# Minibinder substitutions against a Mesorhizobium DUF6894 protein

Target, a DUF6894 domain-containing protein from an unclassified Mesorhizobium (possibly a single domain): MNRYFFDVYNSDGQVLDDDGQFFESRDRARAEALRILHDIARDEMPDRDLVKLTVKVRSDGGAQMFEASLILTSGWSA

Starting binder, 88 residues: SSLRLSFKFEGGNLYVLGKSDNGKYASLEIALKFDDDYKLSEEIFDILEEIVKDFKFNGSNPSNAKEFTRSEIIGLTPEELKELFEKQ

Computed backbone of the complex, before any changes:
């Protein structure tokens, strides 16, 4: 079990994770980062034509070990 | 699983792509920045597949994208991915 921190970035700003969460492996933390992206994108998409999100995963030592970004677009451009 | 996801590999990042043309121009791009020894796992593939399905992406992707099943891409390191995409 190690602690990982999930910093979230969108077009409006950032939320840095001061608490962290414990996971059994680095891959479990990567999976959580993708679940966070998915949840936020689902919440933002109804209100926006463009959703840009990034989650950066930091280990307990402070080093970034994973980064995932999501860009989701929709619109009436045709 | 027999589902194919569309990928590209550029600048050390793996991208998962989706596009829909059901009356709107909608696209999805998920970029994964690997650390040194990361291998794409079953759990990560399952989540990527869930995201693609949830937003109902099923359209054609850019010409530089390649489609892979689970068994074709899971377990590959960034170096193996780089080689896979350079050969095609």
């Amino acid at each position: 079990m190690n602690r990982y921190f999930f910093d979230v970035y969108n077009s409006d700003g950032q939320v840095l994770d001061d608490d962290g969460q414990f996971f059994e492996s680095r891959d479990r933390a990567r999976a959580e980062a993708l679940r966070i992206l998915h949840d936020i994108a689902r919440d933002e998409m109804p209100d926006r034509d463009l959703v840009k999100l990034t989650v950066k995963v930091r280990s307990d030592g402070g080093a970034q070990m994973f980064e995932a970004s999501l860009i989701l677009t929709s619109g009436w451009s045709a | 699983s027999s589902l194919r996801l569309s990928f590209k590999f550029e600048g050390g990042n793996l991208y998962v792509l989706g596009k829909s043309d059901n009356g709107k121009y909608a696209s999805l791009e998920i970029a994964l920045k690997f650390d040194d020894d990361y291998k794409l796992s079953e759990e990560i593939f399952d989540i990527l597949e869930e995201i693609v399905k949830d937003f109902k992406f099923n359209g054609s992707n850019p010409s530089n994208a390649k489609e892979f099943t689970r068994s074709e891409i899971i377990g590959l390191t960034p170096e193996e991915l780089k080689e896979l995409f350079e050969k095609q």

In the starting model, the binder's third strand paired with the target strand running from E67 to T73. The binder's first helix lay against the target helix bearing A31, L34 and H38, while binder D35 formed salt bridges with target R26 and R30. All structures and outcomes here were computed, and none was checked by experiment.

## E29I and F55D

Binder E29 made backbone hydrogen bonds with target I71, and binder F55 packed against target H38, A41, R42 and L72. The mutant was predicted to bind worse. I29 only grazed the target strand, and D55 held no lasting contact. Trading a ring that bridged the target's helix and strand for a small acid probably cost hydrophobic packing, though the weakened strand pairing may also have mattered.

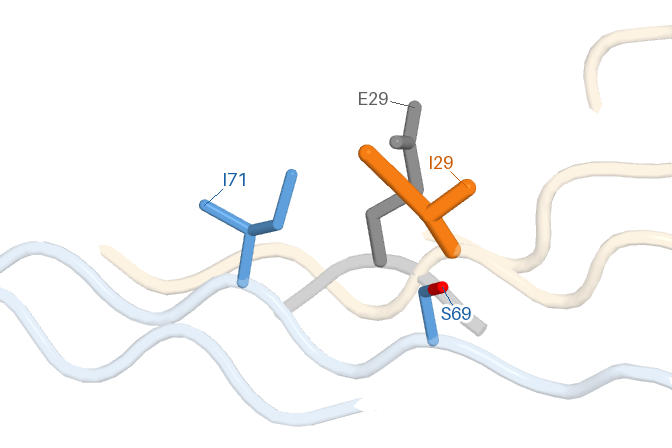
E29I near target S69 and I71, with the old binder laid onto the new pose (old side chain gray, new orange, target residues blue). Each close-up shows one of several predicted models, with close polar atoms joined by dashes; the text follows the consensus of the predictions, so the two can differ.

## E43Q and I47T

Binder E43 formed salt bridges with target R28 and R35 but sat near the like-charged D27. Binder I47 rested on target A31, L34 and R35. Together the substitutions were predicted to be neutral and were not kept. Q43 touched target R28 and A31, and T47 only L34. Relief of repulsion may have offset the lost salt bridges and packing.

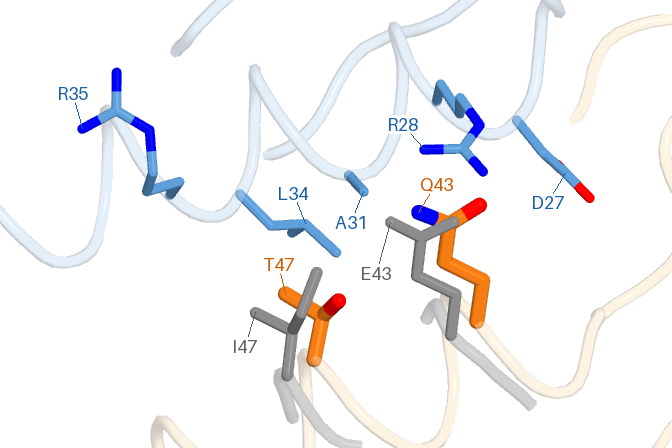
E43Q and I47T with target D27, R28, A31, L34 and R35.

## K24R, S41A and I47Y

Binder K24 lay against target W76, binder S41 hydrogen-bonded to target D27, and binder I47 sat between the two helices. This mutant came out far behind in the prediction. It could not be placed reliably on the target, so the cause was unclear. Crowding by tyrosine at 47 was one possibility.

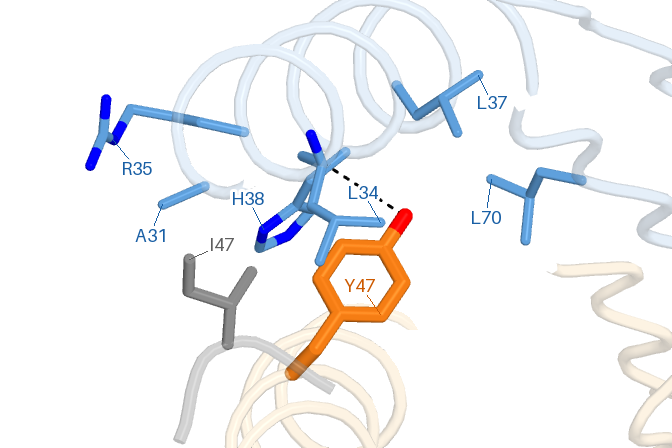
I47Y among target A31, L34, R35 and H38.

## Y25M and L32Y

Binder Y25 touched target S77, and binder L32 touched target F66. The pair was predicted to be harmful. M25 moved to target W76 and Y32 still met F66, but binder S27 lost a hydrogen bond to target T73 and binder I30 left target L70. The larger residue at 32 may have disturbed the strand's fit.

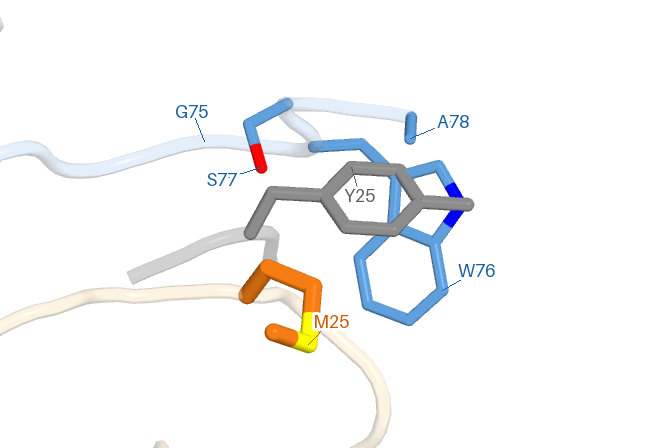
Y25M beside target W76 and S77.

## A26V, E43P and I47L

Binder A26 skimmed target T73 and S74, while binder E43 and I47 faced the target helix around A31 and R35. The prediction was essentially unchanged, and the starting design stayed. V26 packed on target S74, L47 kept isoleucine's partners, and P43 gave up the salt bridges. Those bridges again appeared dispensable.

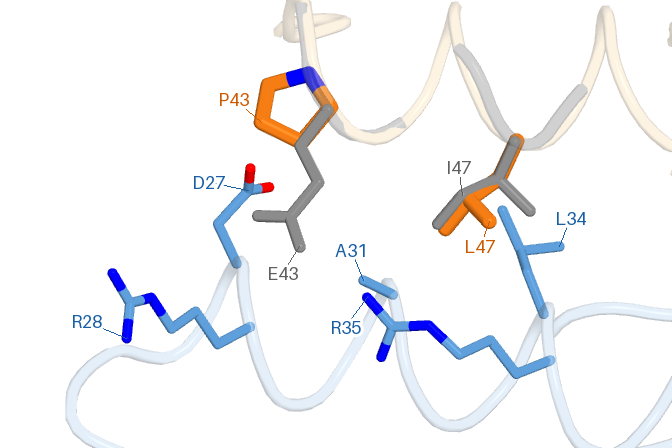
I47L and E43P with target D27, R28, A31, L34 and R35.

## Y25N and I44S

Binder Y25 lay on target S77, and binder I44 pressed against target R30, A31 and L34. The mutant was predicted to bind better and became the best design so far. Both new side chains made only faint contact, while binder E43 no longer sat close to target D27. A smaller residue at 44 may have let the helices settle more comfortably, but the contacts did not clearly explain the gain.

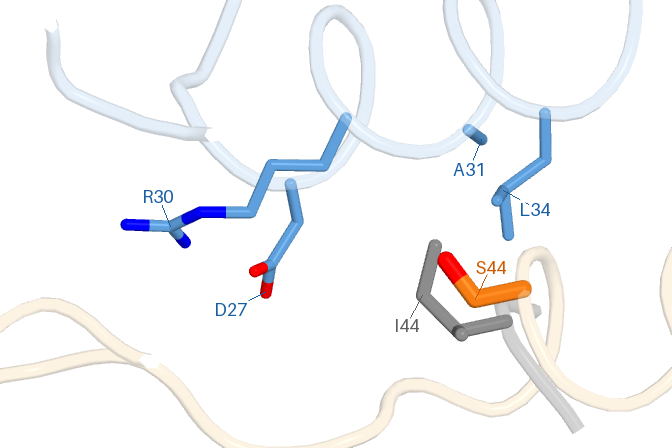
I44S facing target D27, R30, A31 and L34.

## A26H, E29Y and K33H

Along the binder strand, A26 now packed on target S74, while E29 and K33 paired through their backbones with target I71 and E67. The substitutions were predicted to destabilize the complex. Pairing at 29 and 33 survived, but H26 made little contact and binder S27 lost hydrogen bonds to target T73. Histidine may have been too bulky for that end of the strand.

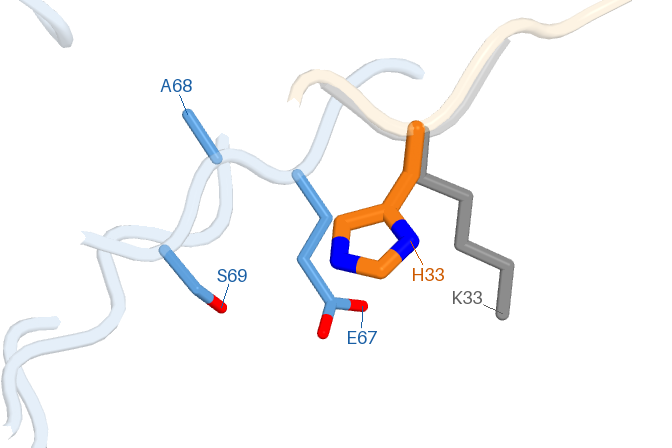
K33H beside target E67, A68 and S69.

## A26S and Y38F

Binder A26 rested on target S74, and binder Y38 on target R30 and F66. Predicted to be beneficial, both substitutions were carried forward. S26 touched the target lightly, and F38 kept tyrosine's partners. Binder L28, L32 and D37 gained packing on target L72, A68 and R26, respectively. Removing the hydroxyl may have suited the nonpolar patch at target F66, although neither substitution was tried alone.

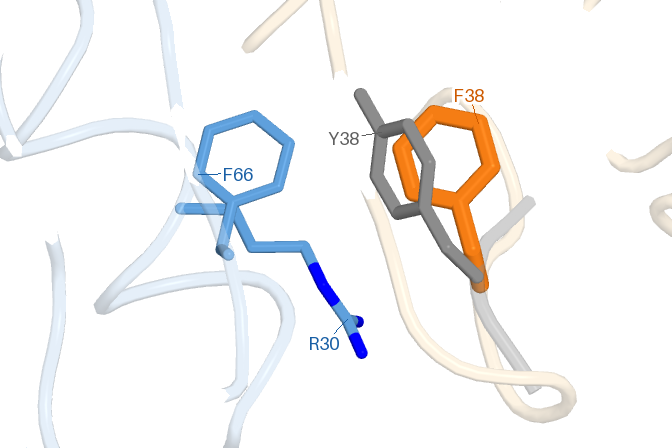
Y38F with target R30 and F66.

## N25W and L32R

Binder N25 shared a backbone hydrogen bond with target G75, and binder L32 packed on target F66 and A68. The mutant was predicted to bind much worse. R32 found no stable partner, and the strand slipped by two residues: binder 25, 27 and 29 now paired with target T73, I71 and S69. A charge at this hydrophobic position plausibly upset the register, perhaps helped by the large tryptophan.

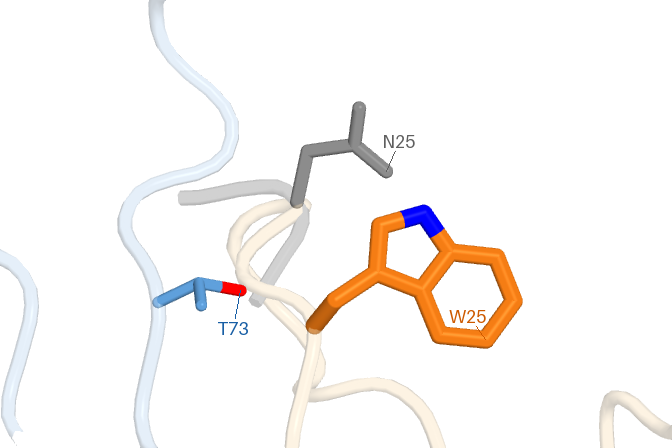
N25W at target T73, with the old binder laid onto the new pose.

## N25Y, S44A and G59P

Binder N25 bonded to the backbone of target G75, binder S44 brushed the target helix, and binder G59 had no regular contact. This mutant came out ahead in the prediction and became the best design so far.

Y25 nestled among target M45, D49, V51, L72 and T73, hydrogen-bonding to the backbones of M45 and R48. Binder K24 gained bonds to those same backbones and to target S74. A44 hardly touched the target, and P59 stayed clear. Tyrosine, offering both a ring and a hydroxyl, was the likeliest contributor. It had missed this pocket in the starting design, so its placement apparently depended on the other substitutions.

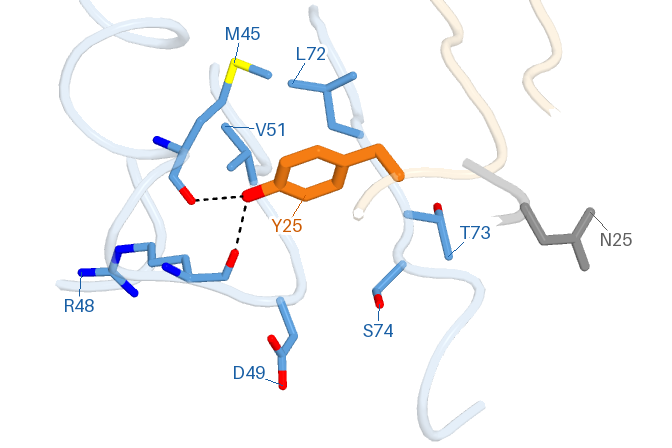
N25Y among target M45, R48, D49, V51, L72 and T73, with the old binder laid onto the new pose.

## K24V and F38Q

Binder K24 hydrogen-bonded to target M45, R48, S74 and G75 and lay against W76. Binder F38 packed on target R30 and F66. The combination was predicted to be strongly deleterious, and no trustworthy binding arrangement emerged. Valine lacks lysine's reach and amino group, and glutamine lacks a ring, so both ends of the interface may have loosened.

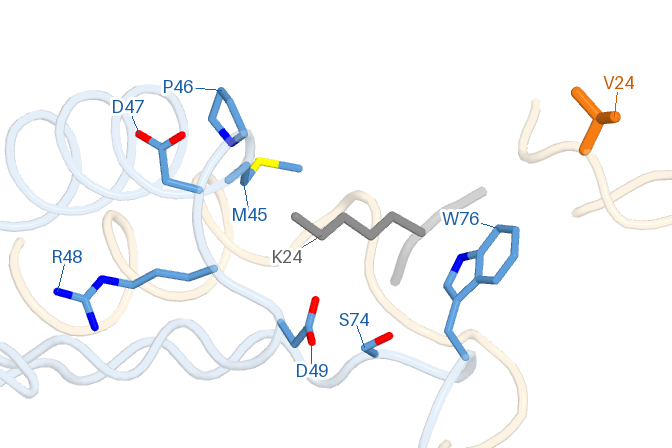
K24V near target M45, R48, S74 and W76, with the mutant laid onto the earlier design's pose.

## E29M, I30L and D37E

Binder E29 paired with target I71, binder I30 packed on target L70, and binder D37 formed salt bridges with target R26 and R30. The mutant fell behind in the prediction. M29 and L30 preserved their contacts, but E37 lost hold of both arginines. The longer acid may have overshot them, though the strand substitutions could share the cost.

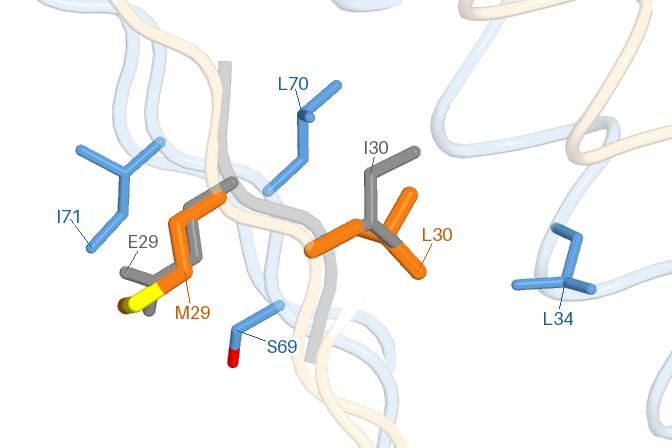
E29M and I30L with target L34, S69, L70 and I71.

## G23L, D35E and K39R

Binder G23 and K39 lay at the fringes, near target W76 and D27, and binder D35 paired with target R26 and R30. These substitutions were predicted to be harmless but brought no gain and were dropped. L23 and R39 stayed peripheral. E35 exchanged its salt bridges for packing on target M65, and binder D37 lost its bridge to target R26, suggesting that the full charged network was not required.

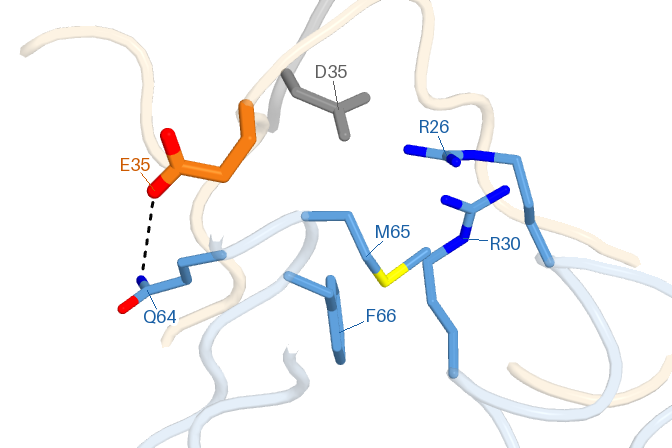
D35E near target R26, R30 and M65.

## L48F and E50D

Binder L48 touched target L34, and binder E50 lay on target H38. Binding was predicted to worsen. F48 still met L34, while the shorter D50 scarcely reached H38. Further away, binder K24 lost its bond to target G75, and binder D35 its bridge to target R30. The ring may have nudged the helices out of position.

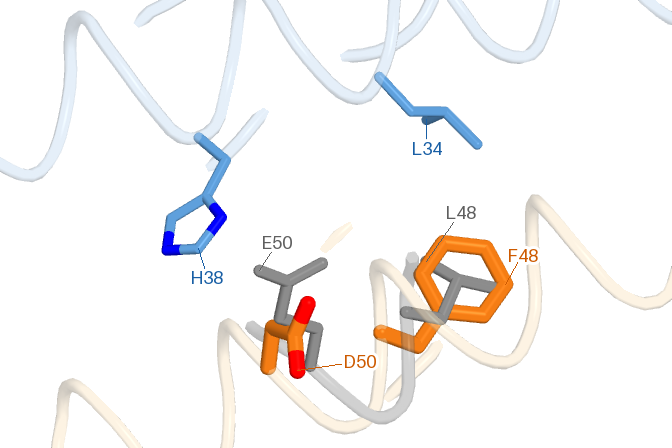
L48F and E50D with target L34 and H38.

## L48M and D54E

Binder L48 contacted target L34, while binder D54 hydrogen-bonded to target H38 and formed a salt bridge with R42. The pair was predicted to be neutral and was not adopted. E54 reproduced aspartate's interactions. M48 eased away from target L34, which binder L32 now touched. Methionine's flexibility probably made it easier to accommodate than a ring.

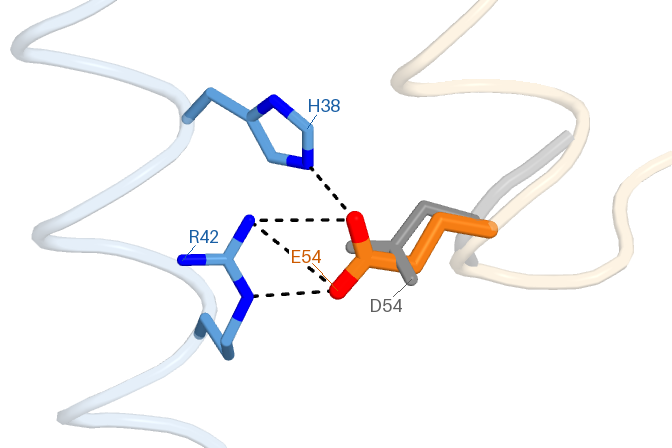
D54E with target H38 and R42.

## Y25R, I47Q and L48F

Binder Y25 filled the pocket by target M45, and binder I47 and L48 flanked target L34. The mutant was predicted to destabilize the complex. Q47 and F48 retained their partners, but R25 made only a backbone bond to target G75, and binder K24 lost its bonds to target M45, R48 and S74. Vacating the pocket was a likely cause, possibly compounded by F48.

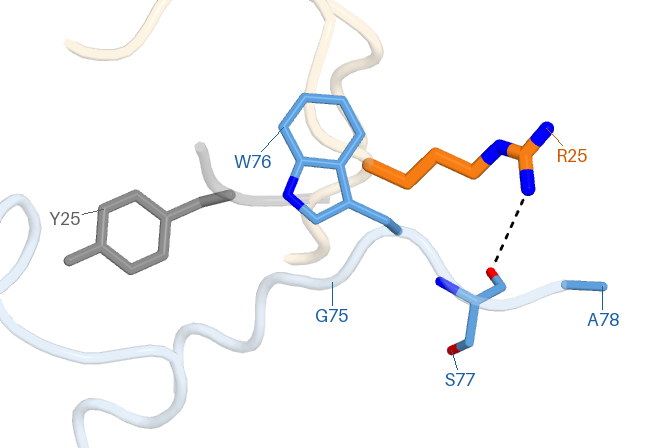
Y25R near target G75, W76 and S77, with the old binder laid onto the new pose.

## I47F, L48Y and D54S

Binder I47 and L48 packed around target L34, and binder D54 engaged target H38 and R42. The predicted effect was severely harmful, with no dependable model of the complex. Two rings may have overfilled the space between the helices, while serine could not supply the salt bridge.

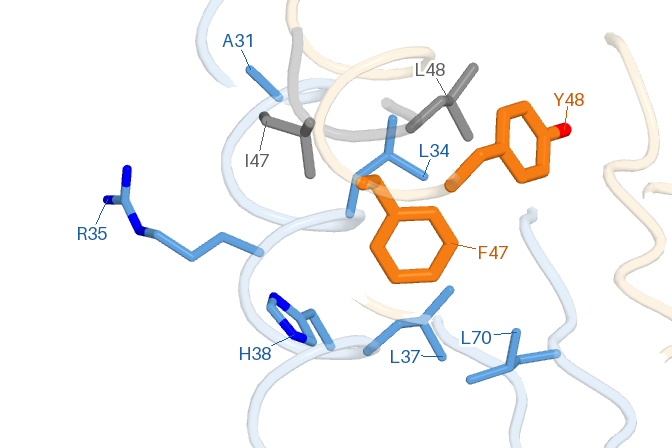
I47F and L48Y near target A31, L34, R35 and H38.

## The best design

The best design overall came from the N25Y, S44A and G59P mutant: SSLRLSFKFEGGNLYVLGKSDNGKYSSLEIALKFDDDFKLSEEAFDILEEIVKDFKFNPSNPSNAKEFTRSEIIGLTPEELKELFEKQ

It differed from the start by A26S, Y38F, I44A and G59P, with position 25 restored to tyrosine. It was predicted to bind far better than the starting design, and its interface was modelled with confidence.

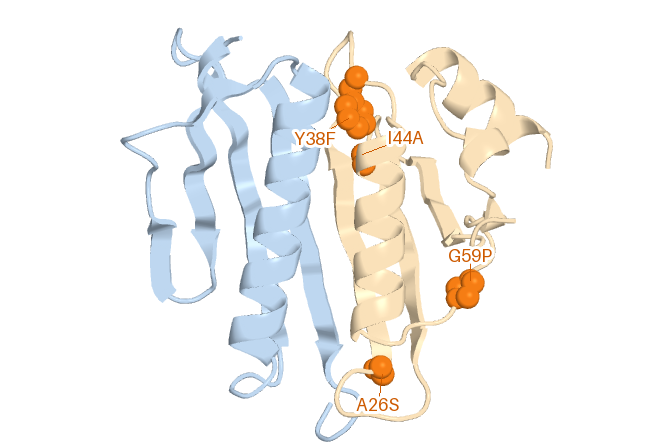
The whole final complex, with the target pale blue, the binder pale orange and side chains that differ from the start as orange spheres.

## What this target wants

The predictions favored a binder strand paired in register with target E67 to T73, with aliphatic L28, I30 and L32 covering target L72, L70 and F66. At one end, binder Y25 filled the pocket by target M45 while binder K24 bonded to nearby backbone. At the other, binder F38 met target R30 and F66, and binder D37 reached target R26 and R30.

On the binder helix, the predictions favored a small residue at 44, nonaromatic residues at 47 and 48, an acid at 54 for target H38 and R42, and phenylalanine at 55. Binder positions 35 and 43 appeared tolerant.

Mutants came out behind whenever they put rings at binder 47 or 48, tyrosine or arginine at 32, or an acid at 55, or replaced K24 or E29. Because every mutant combined substitutions, these preferences remain inferences.